The target is ferrous iron transport protein A from Ignavibacteria, a small protein associated with bacterial iron uptake. The modelled binding site lies mostly on beta strands and adjoining loops, where aliphatic side chains sit among charged ones.

Target sequence: MTKKNVKHKLKSETLDTVKKGMKVIIATLPDGIEKAQLIRLGITKGSVVLCLERLPGGTIVLKRNRQEIAIGYPLAKKIKFSPDDNA

The binder is a nanobody with this starting sequence: EVQLLESGGGEVQPGGSLRLSCAASGFTVSDYMMSWYRQAPGKQREWVSVILNNGEIYYAESVKGRFTISRDNAKNTLYLQMSSLRAEDTAVYYCAKTNVDGGYGGTSYWGQGTLVTVKP

In silico complex, binder last:
């Protein structure tokens, strides 16, 4: 639990903007088939992920636990995250 | 201690082929995302290819269909097979292990690089 009582509301950003080395918490998933794809990759709301690399063309490689997961640009644009306060 | 040693570079004519090797020590290659990058003189380092620990492979568009990344887990070695080489492929090639443990802005481990020169 964060102890801070007053905090500027952070703008939610989509996963296509995550930078190498950022550790973030998945906030919002798209609906439908794309949500099912993400769940099968182990990505759900509240998942803590670390960005390992940004590939040209917009593919983002994430680490969740020991798994390395690639997410293409069209899907990454639809996933919102927040910073990991415990980072 | 993590060490990466690239080899296999040299001079080649356009259309030629080379195989680059990256011998790794201090870690198991198959446990980590491994990458090839390249840097031509006066230019920024450019991503070329990556193999994820689950075996998924990705290429930069400029090399897709011409370069093949692979690894030999028994030898703890990463490879880049290059074919149909062009003058624009001239660069120092580096293999890399991404290290982002414990925080934002993590550090990658790099080898010393191996020079590939494609002569016109």
């Amino acid at each position: 639990m964060t102890k801070k009582n007053v905090k500027h509301k952070l703008k939610s950003e989509t996963l296509d903007t995550v930078k190498k080395g950022m550790k973030v918490i998945i906030a919002t998933l798209p609906d439908g088939i794309e949500k099912a794809q993400l769940i099968r990759l182990g990505i759900t709301k509240g998942s803590v992920v670390l960005c390992l690399e940004r590939l040209p063309g917009g593919t983002i490689v994430l680490k969740r636990n020991r798994q390395e997961i690639a997410i293409g640009y069209p899907l990454a644009k639809k996933i919102k995250f927040s910073p990991d306060d415990n980072a | 201690e993590v060490q990466l040693l690239e080899s296999g570079g040299g001079e080649v004519q356009p259309g030629g082929s080379l195989r680059l090797s990256c011998a790794a020590s201090g870690f198991t290659v198959s446990d980590y995302m491994m990458s090839w990058y390249r840097q031509a003189p006066g230019k920024q380092r450019e991503w070329v290819s990556v193999i994820l620990n689950n075996g998924e492979i990705y290429y930069a568009e400029s090399v897709k269909g011409r370069f093949t990344i692979s690894r030999d887990n028994a030898k703890n070695t990463l490879y880049l097979q290059m074919s149909s080489l062009r003058a624009e492929d001239t660069a120092v090639y580096y293999c890399a292990k991404t290290n982002v443990d414990g925080g934002y802005g993590g550090t990658s481990y790099w080898g010393q690089g191996t020079l590939v020169t494609v002569k016109p």

All structures and binding effects described here are computed, not measured. Numbering is sequential along each chain and follows no antibody scheme. Each variant is made from, and compared with, the parent sequence, meaning the best design so far.

The first edit is M to H at position 33, in CDR1. The starting design has no reliable placement on the target, so its contacts are unknown. Predicted binding is weaker. Histidine is more polar and less flexible than methionine, but this variant cannot be placed reliably either, leaving the cause open.

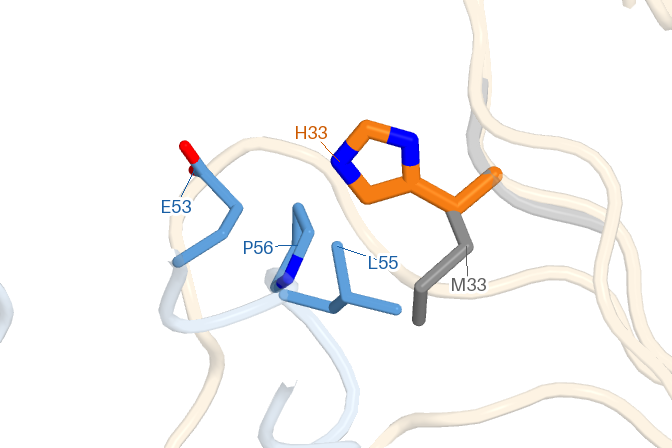
M to H at position 33 near target E53, L55 and P56, with the old side chain overlaid in gray, the new one in orange and target residues in blue. Here and below, any dashes link polar atoms that lie close in one sampled model; the discussion ignores those that don't recur across predictions.

In CDR2, N to S at position 53 shortens a polar residue whose partners are likewise unknown. The modelled interface deteriorates. No dependable structure emerges to explain why.

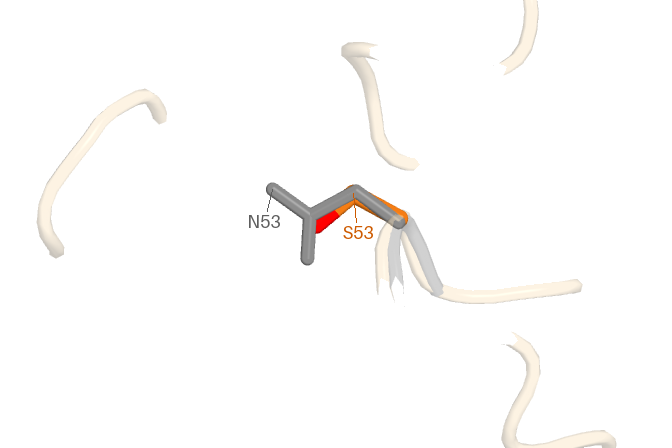
N to S at position 53, with no target residue near enough to draw.

E to R at position 56 reverses a charge in CDR2, again with no contacts to go on. Computed binding goes down. The binder's placement stays uncertain, so no particular repulsion can be blamed.

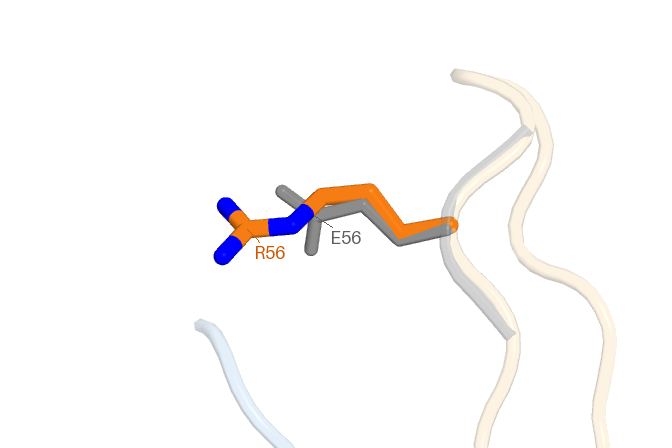
E to R at position 56, with no target residue within drawing distance.

The next variant combines N to D at position 53 with Y to F at position 58, adding a charge and removing a hydroxyl at CDR2 residues of unknown contacts. The pair is predicted to weaken binding. The complex remains poorly defined, and the two effects cannot be separated.

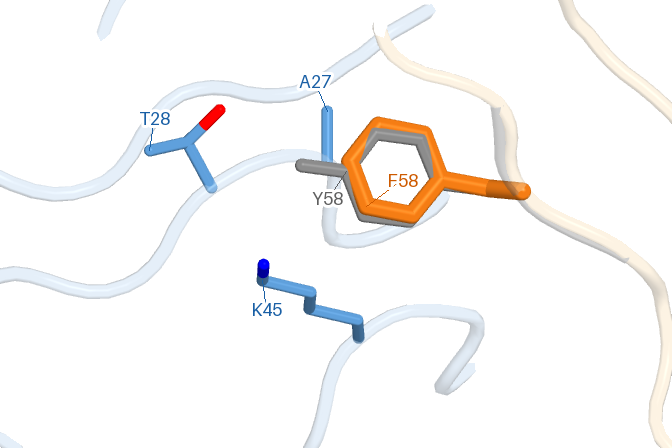
Y to F at position 58, overlaid near target A27, T28 and K45.

In CDR3, N to D at position 99 turns an amide with no known partner into a carboxylate. Predicted binding is stronger, and this variant becomes the parent sequence. The binder now adopts a defined pose, with its D99 forming a salt bridge to target K63. Charge pairing plausibly helps to locate the loop.

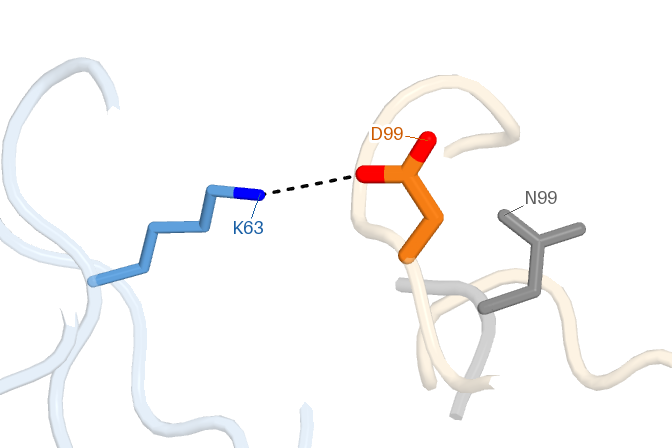
N to D at position 99, beside target K63.

G to P at position 106 replaces a CDR3 glycine that has no consistent contact with the target. Computed binding goes down, and the pose becomes uncertain again. Proline restricts the backbone, perhaps in a way this parent sequence accommodates poorly.

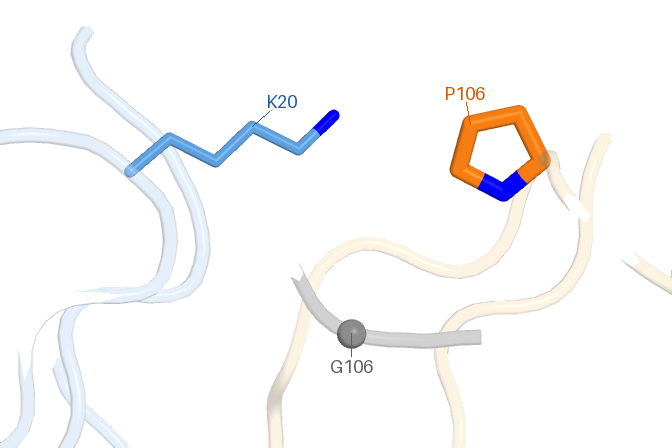
G to P at position 106, overlaid on the parent pose near target K20.

One residue earlier, G to Q at position 105 adds a long polar side chain where glycine grazes target G21. Predicted binding is essentially unchanged, and the edit is not kept. Glutamine makes the same marginal contact, suggesting that its extra atoms find little to engage.

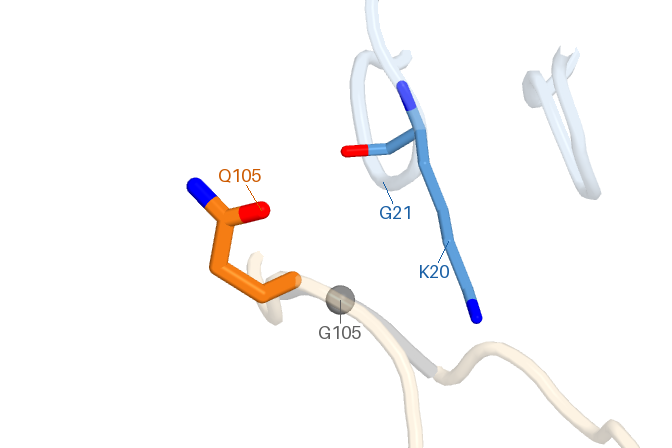
G to Q at position 105, near target K20 and G21.

Y to L at position 58 removes an aromatic ring that rests against target L55 and A70. The modelled interface improves, and the edit is carried forward. Leucine keeps the contact with target L55 but not A70, while binder V50 loses its own contact with L55. A smaller aliphatic group may fit this hydrophobic patch more comfortably, although the contacts alone do not explain the gain.

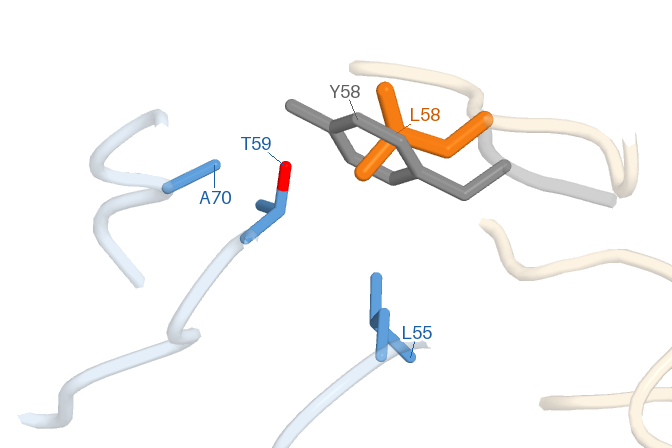
Y to L at position 58, with target L55, T59 and A70.

L to A at position 58 is then paired with G to D at position 103. The leucine lies against target L55, whereas the CDR3 glycine has no regular partner. Predicted binding is much weaker, and the binder has no clear placement. Lost hydrophobic contact, added charge or reduced loop flexibility could each be responsible.

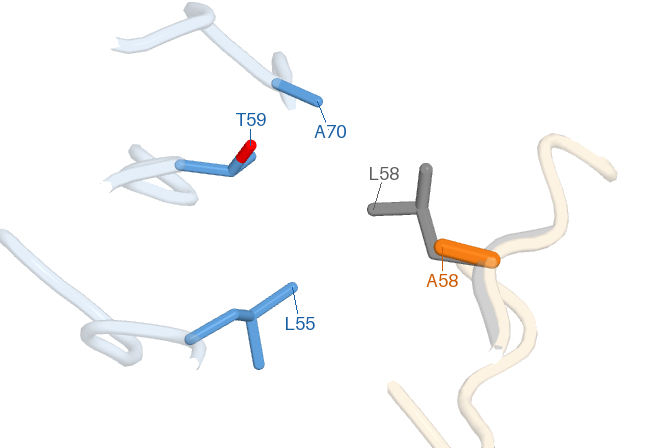
L to A at position 58, overlaid on the parent pose near target L55, T59 and A70.

N to H at position 53 alters a residue that now hydrogen-bonds to the backbone of target R66. It also leans on target E68 and hydrogen-bonds to it through its own backbone. The modelled interface deteriorates sharply. No new contacts can be trusted, but the bulkier ring probably cannot reproduce the amide's geometry.

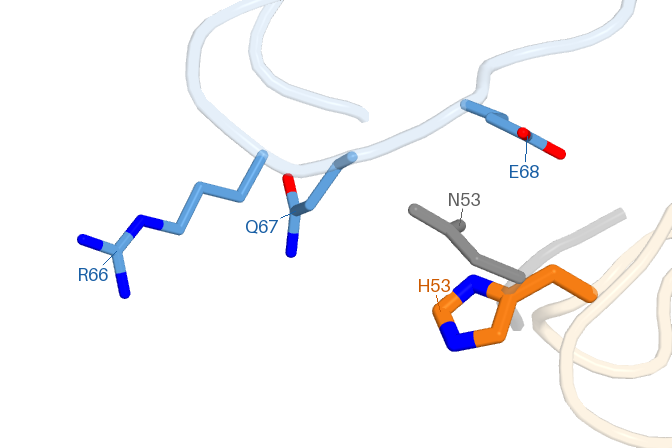
N to H at position 53, with target R66, Q67 and E68.

Also in CDR2, L to Y at position 52 enlarges a side chain nestled against target V61 and E68. Computed binding goes down steeply, leaving no well-defined pose. A space that suits leucine may be too tight for a rigid phenol ring.

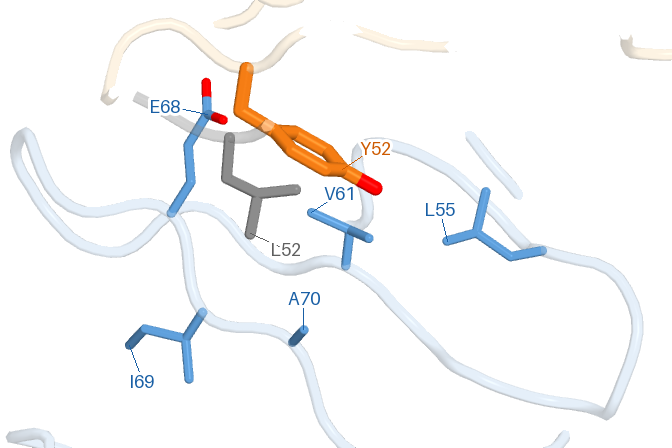
L to Y at position 52, among target L55, V61, E68, I69 and A70.

N to M at position 53 puts a flexible, nonpolar chain in place of the asparagine that engages target R66 and E68. The edit is predicted to weaken binding greatly. The complex becomes uncertain, plausibly because methionine's side chain cannot supply the amide's hydrogen bonding.

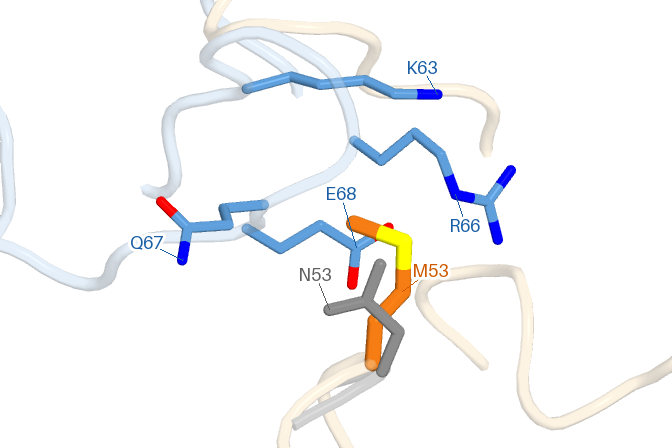
N to M at position 53, overlaid on the parent pose near target K63, R66, Q67 and E68.

Two CDR3 edits come together in T to W at position 98 and G to T at position 105. The threonine being replaced only brushes target K20, L52 and E53, and the glycine skims target G21. Predicted binding is far weaker, with no reliable pose. Tryptophan may crowd the interface, or a branched residue at 105 may strain the loop, but neither edit is tested alone.

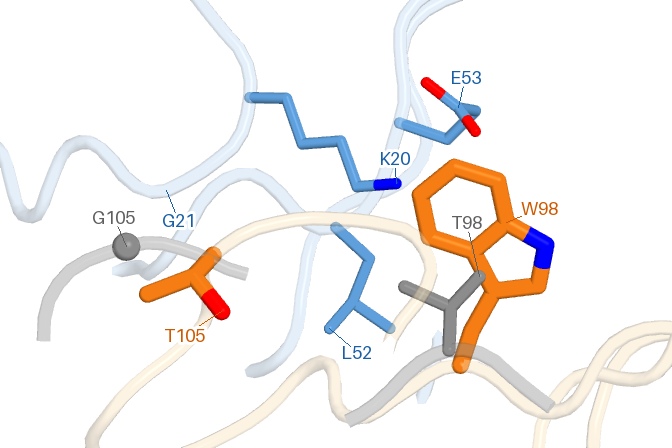
T to W at position 98 and G to T at position 105, overlaid on the parent pose near target K20, G21, L52 and E53.

N to T at position 53 keeps a small polar residue where asparagine meets target R66 and E68. Computed binding drops markedly, and the placement is no longer dependable. Polarity alone seems insufficient, since a hydroxyl has neither the reach nor the bonding pattern of the amide. This also fits the earlier serine variant.

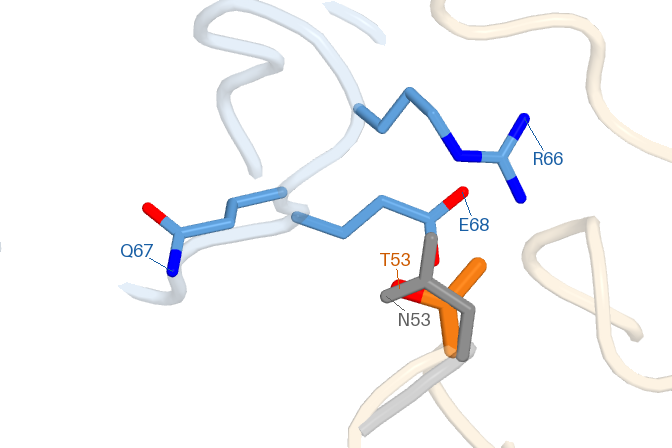
N to T at position 53, overlaid on the parent pose near target R66, Q67 and E68.

E to Q at position 56 neutralizes a side chain that scarcely reaches target A70. Computed binding goes up, and the edit joins the parent sequence. Glutamine sits against A70 and hydrogen-bonds to its backbone. An amide can donate a hydrogen bond where a carboxylate cannot, which may explain the gain. Arginine is also a donor, but it is longer and charged, and was tested in a different parent sequence.

Other contacts shift too. Binder L52 gains target I69 and A70, and the salt bridge from binder D99 to target K63, which had lapsed, returns. Binder V100 leaves target L52, and binder S108 loses a hydrogen bond to target K20.

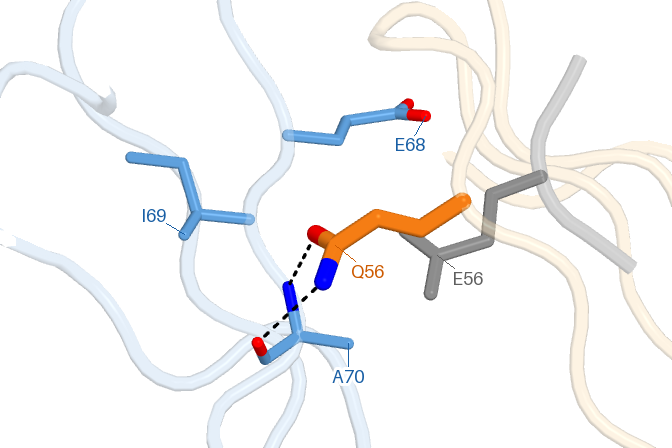
E to Q at position 56, with target E68, I69 and A70.

G to S at position 105 is combined with G to P at position 106. The first glycine lightly touches target G21 and L50, and the second target K20 and L52. The modelled interface improves greatly, and both edits are kept. Proline settles against target K20, G21 and L52, serine has no persistent contact, and the salt bridge from binder D99 disappears. The ring may provide packing surface while stiffening the loop. Yet proline alone weakens predicted binding in an earlier parent sequence, so any benefit may depend on the serine, the intervening CDR2 edits, or both.

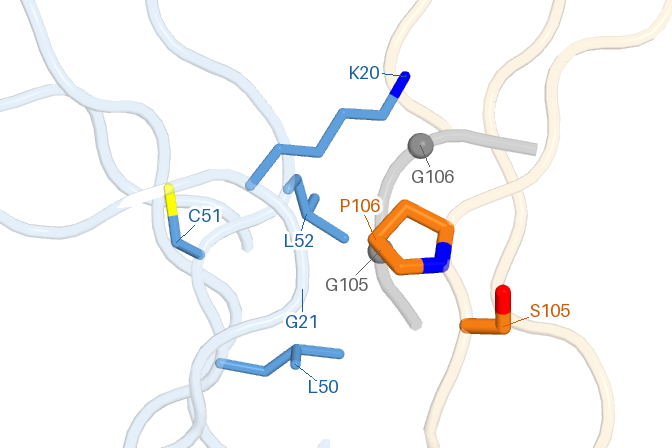
G to S at position 105 and G to P at position 106, with target K20, G21, L50, C51 and L52.

N to L at position 54 replaces a CDR2 residue that hydrogen-bonds to the backbone of target E68. Predicted binding is weaker. Leucine instead rests on target Q67, a contact that apparently does not repay the lost hydrogen bond.

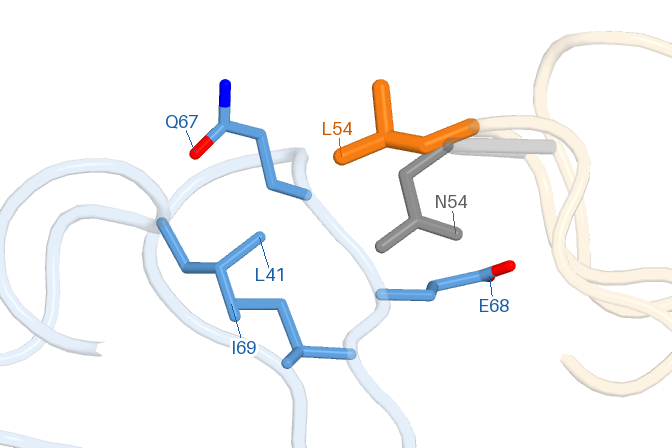
N to L at position 54, with target L41, Q67, E68 and I69.

The best design overall carries Q56, L58, D99, S105 and P106. Its predicted binding is much stronger than that of the starting design, and its interface is modelled with confidence.

Final sequence: EVQLLESGGGEVQPGGSLRLSCAASGFTVSDYMMSWYRQAPGKQREWVSVILNNGQILYAESVKGRFTISRDNAKNTLYLQMSSLRAEDTAVYYCAKTDVDGGYSPTSYWGQGTLVTVKP

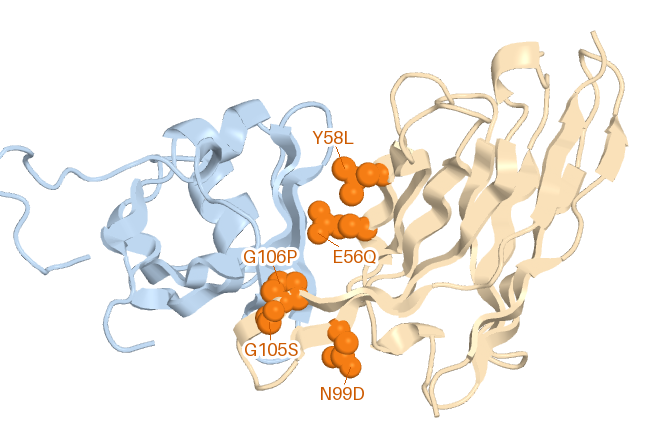
The whole final complex, with the target in pale blue, the binder in pale orange and side chains that differ from the start as orange spheres.

Against this target, the predictions favor neutral amides in CDR2 that hydrogen-bond to exposed backbone: binder N53 to target R66 and E68, binder N54 to target E68, and binder Q56 to target A70. Beside them, they favor medium-sized aliphatic side chains, with binder L52 against target V61 and E68 to A70, and binder L58 now against target T59. Binder M33 covers target L52, E53 and V61. Two untested binder residues extend the packing, framework W47 on target L55 and P56, and V100 on target L50 and K63.

In CDR3, the predictions favor P106 accompanied by S105, with the ring lying on target K20, G21 and L52. They also prefer aspartate to asparagine at position 99 in the starting design, although its salt bridge is absent from the final model. They argue against replacing binder N53, and against histidine at 33, tyrosine at 52, leucine at 54 and either charged residue tried at 56. Alanine at 58 with aspartate at 103, and tryptophan at 98 with threonine at 105, are disfavored as pairs.